Nanobody mutations against scm-like with four MBT domains protein 1

The target is scm-like with four MBT domains protein 1 isoform X1 from Stegodyphus dumicola, possibly a single domain of it.

Target sequence: MELCFSAKVNDLFKVTTVIKEISHLESNPLDWSVEEVVKYLQKTDCAPLAPLLKDQEIDGQALLMLNIANVQEYLHLKPEPAKKFCCLIKSLKIEFFTHFTV

Starting nanobody, numbered sequentially along the chain: EVQLVESGGGLVQTGGSLRLSCTASGSISIFELMGWYRQVPGTQYELVAGIFDDGDTRYEDSVKGRFTISRDNAKNTLYLQMNSLKPEDTGMYYCAGLRRDDNSLSWGQGTQVTVSS

Predicted complex (target, then binder):
Amino acid sequence: MELCFSAKVNDLFKVTTVIKEISHLESNPLDWSVEEVVKYLQKTDCAPLAPLLKDQEIDGQALLMLNIANVQEYLHLKPEPAKKFCCLIKSLKIEFFTHFTV
Amino acid sequence: EVQLVESGGGLVQTGGSLRLSCTASGSISIFELMGWYRQVPGTQYELVAGIFDDGDTRYEDSVKGRFTISRDNAKNTLYLQMNSLKPEDTGMYYCAGLRRDDNSLSWGQGTQVTVSS
Repeated sequence: MELCFSAKVNDLFKVTTVIKEISHLESNPLDWSVEEVVKYLQKTDCAPLAPLLKDQEIDGQALLMLNIANVQEYLHLKPEPAKKFCCLIKSLKIEFFTHFTV
Repeated sequence: EVQLVESGGGLVQTGGSLRLSCTASGSISIFELMGWYRQVPGTQYELVAGIFDDGDTRYEDSVKGRFTISRDNAKNTLYLQMNSLKPEDTGMYYCAGLRRDDNSLSWGQGTQVTVSS
């Protein structure tokens, strides 16, 4: 978790750049269908997890409820994929918090 | 129901500092993500700063290096330290929290910050 949002200047710049490239959202993530969640993940470095999320029928509401504990416990991800996925989820939560909480 | 109440706003000169507080009527541990929004009337709300329950922070580019967000779960309070204030920081500042259990929003009443030339 800490690696995604490291306080180092270069790390912060890299995280901000990745967020701008992959998280310019056109619609509210809470309303996404399973298919929309899968399409979103396929555009990110978490694309290998898309079949898992499809198989588990994770829609937007479920996606935004995930955290490091339930990702490791219920999806059985190894530490590095789990950290990467939770970093993506936190970025998505910030985008939601920024643009869709009206 | 947890209520959020902002305080600490006021009038300050350019270059000055203010510290905003947001006190909750209950535990802020229910919020995975808390933040400060600001608005000049007639404009869109803008997320100024956010903080996750694990301490990760995010800042709007125009405030980076000048503003610091923090949360104190023991006091059920969210803070925004605002340094080197500029006239463009003028606006109504709102505290908000995103509930971990359903992603619903709690939103305060706001506190006015006015930065004079």

None of these binders has been made or assayed, so every structure and every effect on binding is a prediction.

1. Phe52Asn + Arg58Lys + Asp102Gln + Leu105Thr sends computed binding sharply down from the starting design, which remains the template (the best design so far). In the template, Phe52 and Arg58 of CDR2 rest against target Ile94, and Phe52 also meets target Lys90. In CDR3, Leu105 covers target Phe97 and Thr101, while Asp102 only grazes target Met65. The mutant has no reliable pose, and the loss cannot be traced to one mutation.

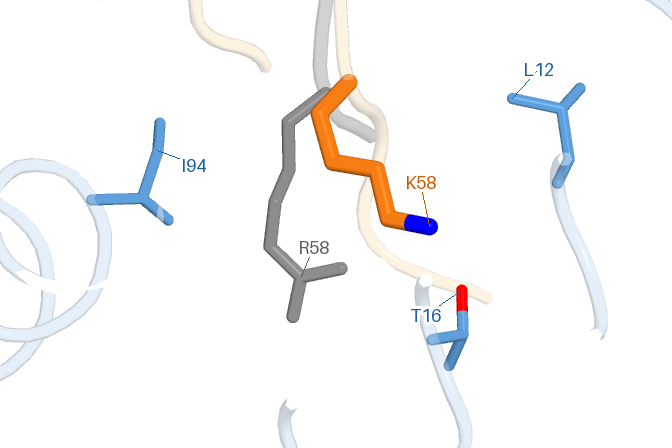
Arg58Lys overlaid on the template's pose near target Leu12, Thr16 and Ile94, with the old side chain gray, the new one orange and target residues blue. Here and below, any dashes link polar atoms that lie close in one sampled model; the text goes by what most predictions agree on, which may be fewer bonds.

2. With Phe52Leu + Leu105Glu, computed binding drops steeply, and the pair is discarded. No dependable complex is predicted. Leucine offers target Lys90 and Ile94 less surface than the phenyl ring does, and glutamate brings a charge beside target Phe97. Either could be costly.

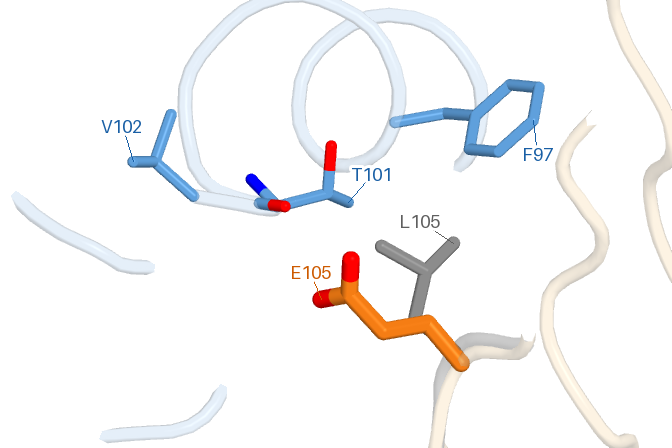
Leu105Glu overlaid on the template's pose, with target Phe97, Thr101 and Val102.

3. Leu33Phe + Asp54Arg + Asp56Gly + Asp101Tyr also takes computed binding far down and is set aside. The template's CDR1 Leu33 sits against target Ile94 and Phe97, and its Asp101 brushes target Met65. Its CDR2 Asp54 and Asp56 both form salt bridges to target Lys90. Removing these acids and putting a positive charge near the lysine is a plausible cause, though the mutant's placement is too uncertain to confirm it.

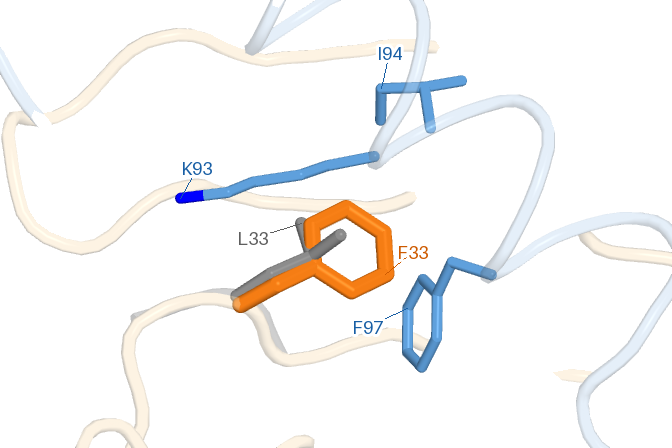
Leu33Phe overlaid on the template's pose, with target Lys93, Ile94 and Phe97.

4. Phe52Met alone lowers computed binding, so the template keeps its phenylalanine. Methionine still reaches target Lys90 and Ile94, but the binder's Arg58 loses its contact with that isoleucine. A flexible chain probably supports the surrounding packing less well than a flat, rigid ring.

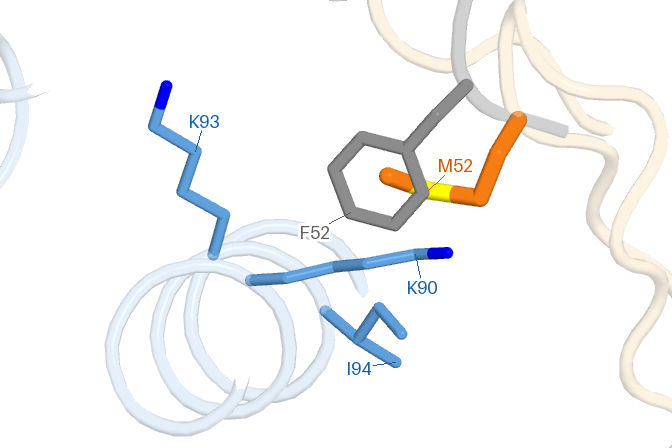
Phe52Met with target Lys90, Lys93 and Ile94.

5. Computed binding falls a long way with Glu32Asp + Gly35Asn + Asn103Ser + Leu105Met, and the template stands. The mutations affect the salt bridge from Glu32 to target Lys93, the hydrogen bond from Asn103 to the backbone of target Leu64, and the packing of Leu105. They also add a side chain at CDR1 Gly35, which lies just at the edge of target Phe97. Without a credible pose, their effects cannot be separated.

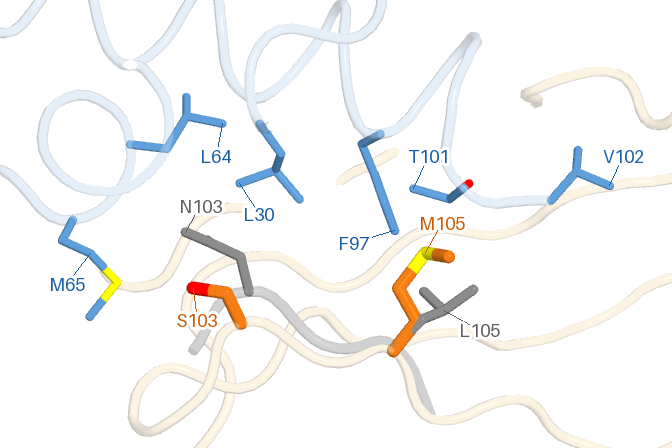
Asn103Ser and Leu105Met overlaid on the template's pose, with target Leu30, Leu64, Met65, Phe96, Phe97's neighbours Thr101 and Val102 being the region of the close-up.

6. Arg58Met + Asn103Ser brings computed binding down and is not kept. Met58 preserves the contact with target Ile94. The shorter Ser103 lacks asparagine's hydrogen bond to the target's Leu64 backbone and only skims target Leu64 and Phe96. The binder shifts, and its framework Tyr37 loses a hydrogen bond to target Thr101. These lost bonds may explain the decline, but neither mutation is isolated.

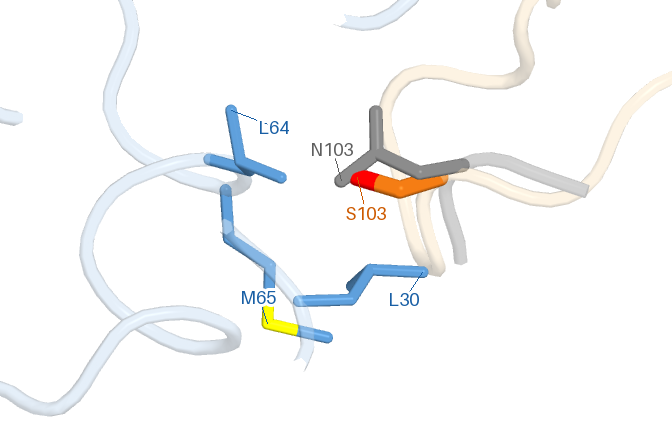
Asn103Ser with target Leu30, Leu64 and Met65.

7. Gly35Pro + Phe52Arg + Asp56Ala + Asp102Ala causes a large fall in computed binding and is rejected, with no trustworthy pose. Arg52 would put a positive charge by target Lys90 just as Ala56 removes a salt bridge to it. Pro35 may strain the binder's backbone near target Phe97, while Ala102 alters only a marginal contact with target Met65.

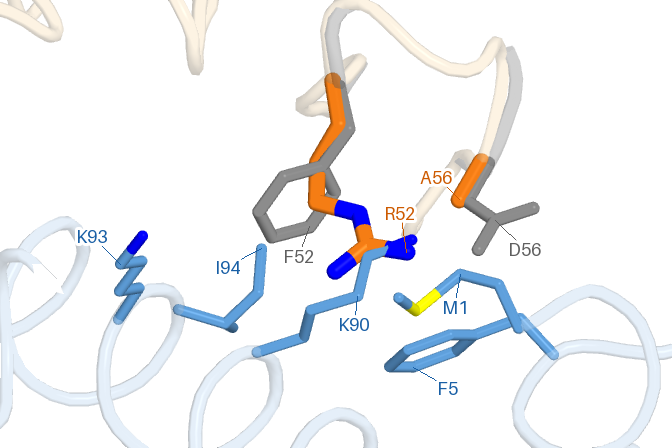
Phe52Arg and Asp56Ala overlaid on the template's pose, with target Met1, Phe5, Lys90, Lys93 and Ile94.

8. For Phe52Ile + Asp101Tyr + Asp102Asn + Leu105Phe, computed binding is again far below the template's, and nothing carries forward. The mutant swaps the ring on target Ile94 for a branched chain, adds bulk beside target Phe97, and neutralizes the acids near target Met65. Positions 52 and 105 stay hydrophobic, so shape may matter, but there is no reliable complex to inspect.

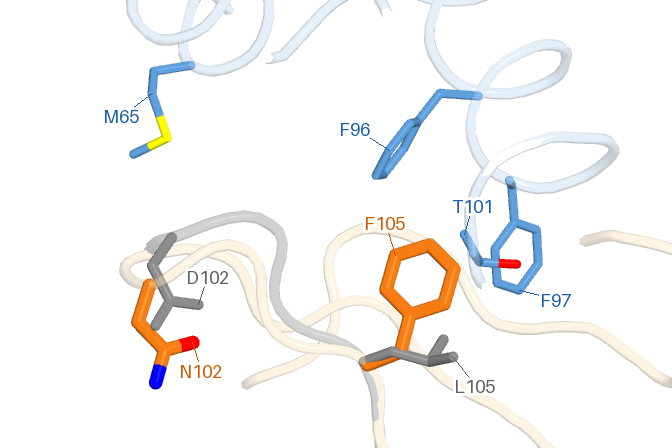
Leu105Phe and Asp102Asn overlaid on the template's pose, with target Met65, Phe96, Phe97 and Thr101.

9. Leu33Lys + Asp54Glu + Ala96Pro + Arg100Ile drives computed binding steeply down, leaving the template unchanged. The pose is unresolved. Lys33 would bring charge onto target Ile94 and Phe97, and Pro96 would constrain the base of CDR3, where alanine meets target Phe97. These look more disruptive than lengthening the acid that pairs with target Lys90, or replacing Arg100, which hardly reaches target Met65.

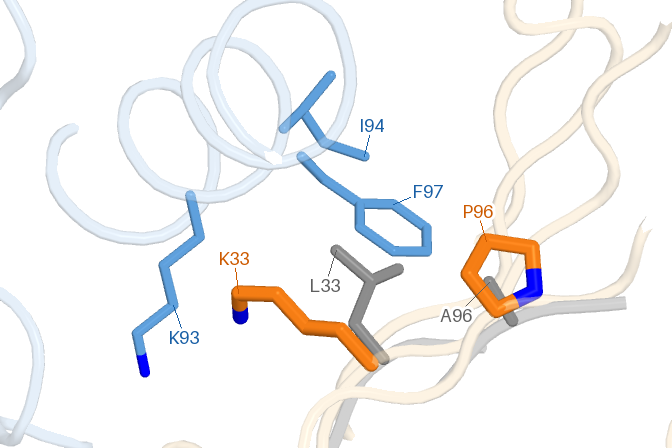
Leu33Lys and Ala96Pro overlaid on the template's pose, with target Lys93, Ile94 and Phe97.

10. With Glu32Asp + Arg58Tyr, computed binding goes up, and this mutant becomes the template. Asp32 keeps the salt bridge to target Lys93 despite packing less against it, and Tyr58 takes over the contact with target Ile94. The binder's framework Leu47 moves from target Thr98 to Ile94, and its Asn103 switches its backbone partner from target Leu64 to Gln61. A ring plausibly covers the isoleucine better than arginine does, although the gain belongs to the pair.

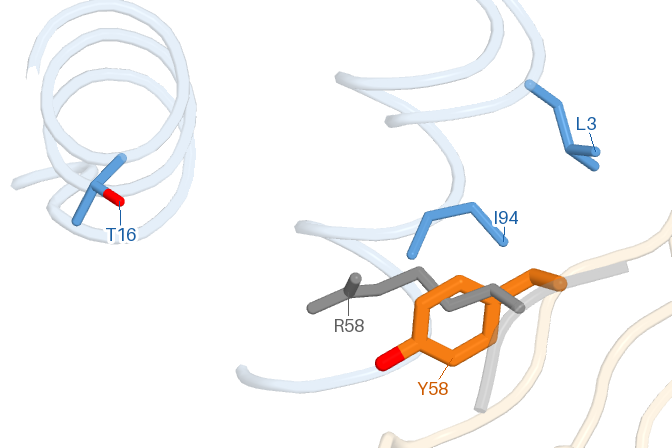
Arg58Tyr with target Leu3, Thr16 and Ile94.

11. Ala96Tyr makes computed binding go down, so alanine stays. Tyrosine still touches target Phe97, but the binder's Leu47 loses that residue and its Leu98 loses target Phe96. The larger side chain seems to hold its neighbours away from the target's aromatic patch.

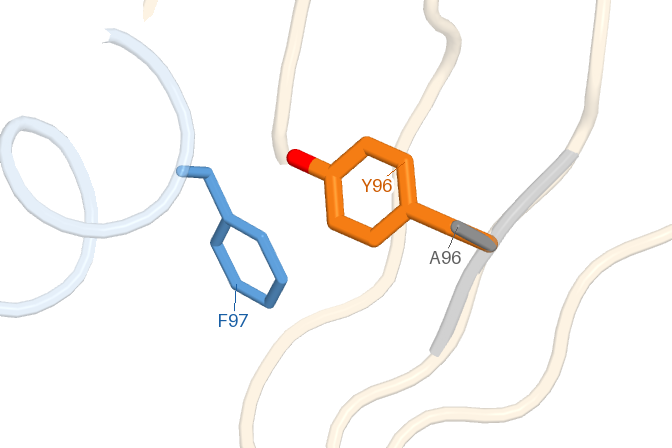
Ala96Tyr with target Phe97, the old binder overlaid on the new pose.

12. Phe52Leu on its own cuts computed binding sharply and is dropped. In the current template, Phe52 spans Lys90, Lys93 and Ile94 of the target helix. Leucine keeps only target Lys90, and the binder's Leu47 also comes off target Ile94. This mutation may therefore have been enough to account for mutant 2, although the template differs.

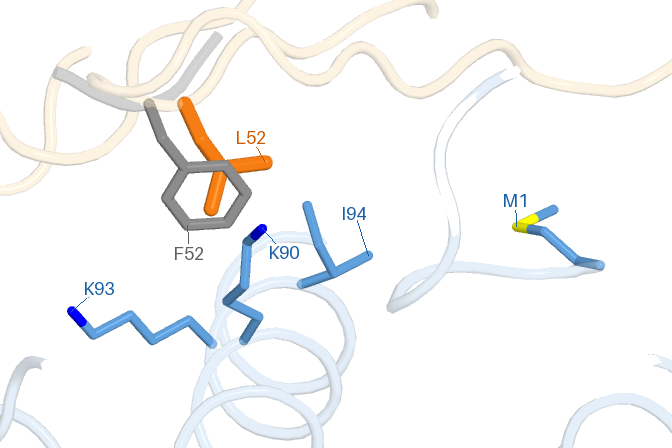
Phe52Leu with target Met1, Lys90, Lys93 and Ile94.

13. Computed binding goes far down with Phe52Val too, and Phe52 is retained. Valine reaches only target Lys90 and the binder moves. Its Leu47 and Tyr58 both leave target Ile94, and its Asn103 loses the bond to the target's Gln61 backbone. Together with methionine and leucine, this suggests that position 52 needs the ring's reach and shape as well as hydrophobicity.

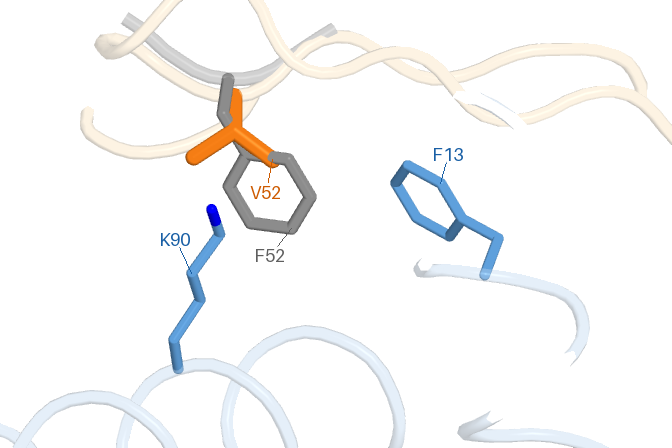
Phe52Val with target Phe13 and Lys90, the old binder overlaid on the new pose.

14. Asp32Trp + Phe52Tyr + Tyr58Trp + Asp101Ser lowers computed binding greatly and is not adopted. Trp32 cannot form the salt bridge to target Lys93, and the enlarged rings at 52 and 58 could crowd target Ile94. Ser101 changes only a glancing contact with target Met65. The pose is uncertain, and the result says little about tyrosine alone at position 52.

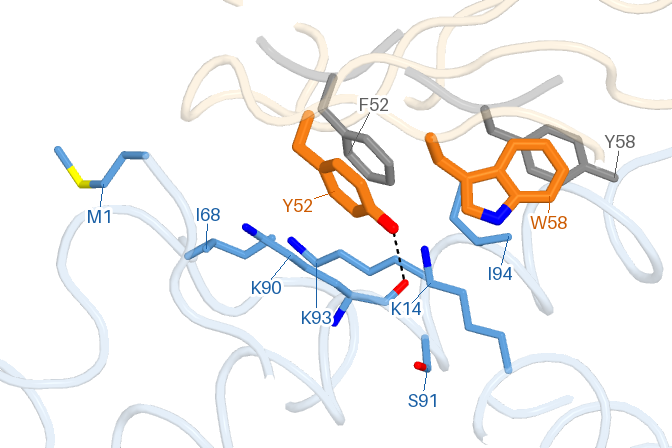
Phe52Tyr and Tyr58Trp with target Met1, Lys14, Ile68, Lys90, Ser91, Lys93 and Ile94.

15. Asn103Met leaves computed binding about level, so the template keeps Asn103. Methionine gives up the hydrogen bonds to target Gln61, stays against target Leu30 and Leu64, and adds target Phe96. Nonpolar packing appears to make up for the lost polar contacts.

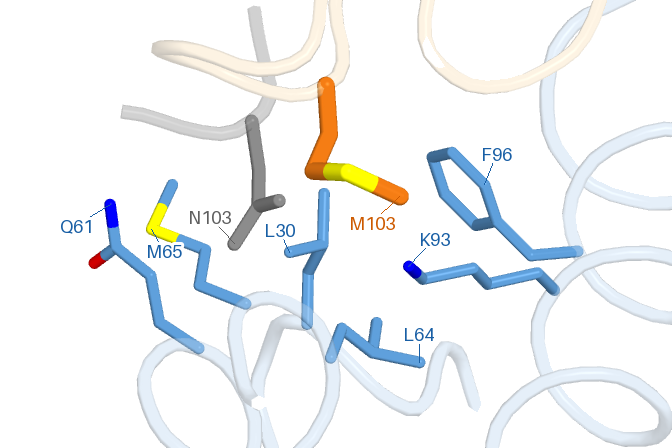
Asn103Met with target Leu30, Gln61, Leu64, Met65, Lys93 and Phe96.

16. Gly35Glu produces a steep drop in computed binding and is discarded. No convincing pose emerges. Glycine only just meets target Phe97, but a glutamate here would probably force bulk and an unpaired charge into a tight, nonpolar space. A position with little contact can still be sensitive.

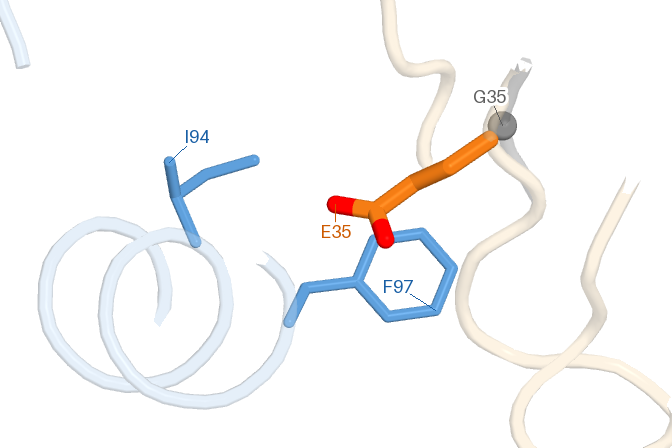
Gly35Glu overlaid on the template's pose, with target Ile94 and Phe97.

17. Leu105Ser raises computed binding and gives a new template. Serine keeps the contact with target Thr101 and gives up target Phe97. Elsewhere, the binder's Tyr58 gains target Leu3, while its Asn103 trades the target's Gln61 backbone for a hydrogen bond to target Lys93 and packing against target Phe96. The local contacts do not explain the gain; a smaller residue may let CDR3 settle differently.

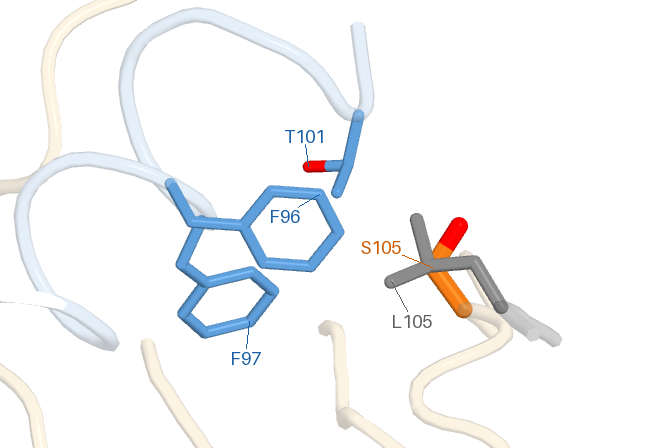
Leu105Ser with target Phe96, Phe97 and Thr101.

18. Leu33Tyr + Thr57Val + Asn103Leu + Ser104Gly takes computed binding up, and all four mutations are kept. The binder shifts. Its Tyr33 stays on target Ile94 and Phe97 but leaves target Lys93. In CDR2, Thr57 only brushed target Glu2 and Leu3, whereas Val57 lies against target Thr16 and Val18 and pairs backbone to backbone with target Thr17 and Ile19. Valine favors an extended backbone and may suit this strand-like pairing. The binder's Asp56 also bonds to the target's Thr17 backbone, Phe52 gains target Ile19, Tyr37 bonds to target Thr98, and Tyr58 leaves target Leu3. Leu103 exchanges asparagine's hydrogen bonds and its contact with target Phe96 for nonpolar contact with target Leu64 and Met65. Position 104 has no steady contact before or after. The new loop contacts are a likely source of the gain, but no single mutation can be credited.

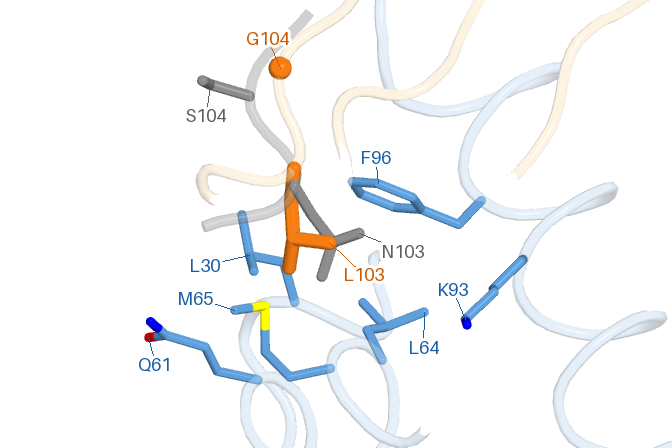
Asn103Leu and Ser104Gly with target Leu30, Gln61, Leu64, Met65, Lys93 and Phe96.

Mutant 18 is the best design overall, with a confidently predicted interface and computed binding far above the start. It carries Glu32Asp + Leu33Tyr + Thr57Val + Arg58Tyr + Asn103Leu + Ser104Gly + Leu105Ser.

Final sequence: EVQLVESGGGLVQTGGSLRLSCTASGSISIFDYMGWYRQVPGTQYELVAGIFDDGDVYYEDSVKGRFTISRDNAKNTLYLQMNSLKPEDTGMYYCAGLRRDDLGSSWGQGTQVTVSS

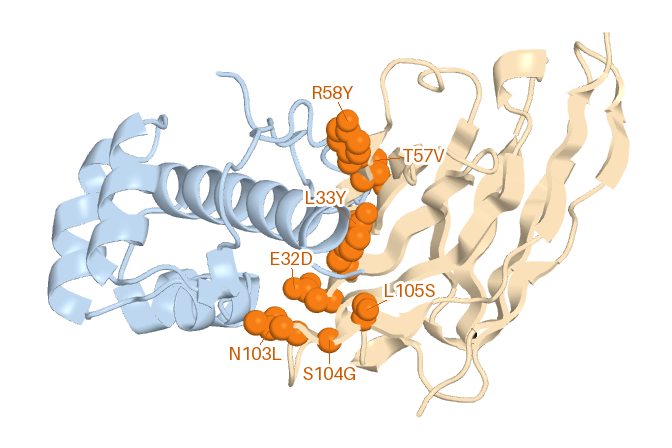
The whole final complex, with the target pale blue, the binder pale orange and the side chains that differ from the start as orange spheres.

The predictions favor a binder that covers the target helix from Lys90 to Thr98. Target Ile94 is best served by rings: the binder's Phe52, the best-supported requirement, accompanied by Tyr33 and Tyr58. Target Phe97 is enclosed by the binder's Tyr33, Tyr37, Ala96, Leu98, Trp107 and, in the final pose, Ser105. Small residues at binder positions 35, 96 and 105 appear to leave room for that fit. Acids meet the target's lysines, with binder Asp32 at Lys93 and binder Asp54 and Asp56 at Lys90, although their importance is never tested singly.

At the edges, the best model pairs the backbone of binder Val57 with the target loop from Thr16 to Ile19, and sets binder Leu103 against target Leu64 and Met65. Position 103 appears to accept either asparagine's hydrogen bonds or a sizeable nonpolar chain. The predictions argue against aliphatic replacements for binder Phe52, glutamate at 35 and tyrosine at 96. Less certainly, since the evidence comes from combined mutations, they also argue against removing the acids or placing positive charge near the target's lysines.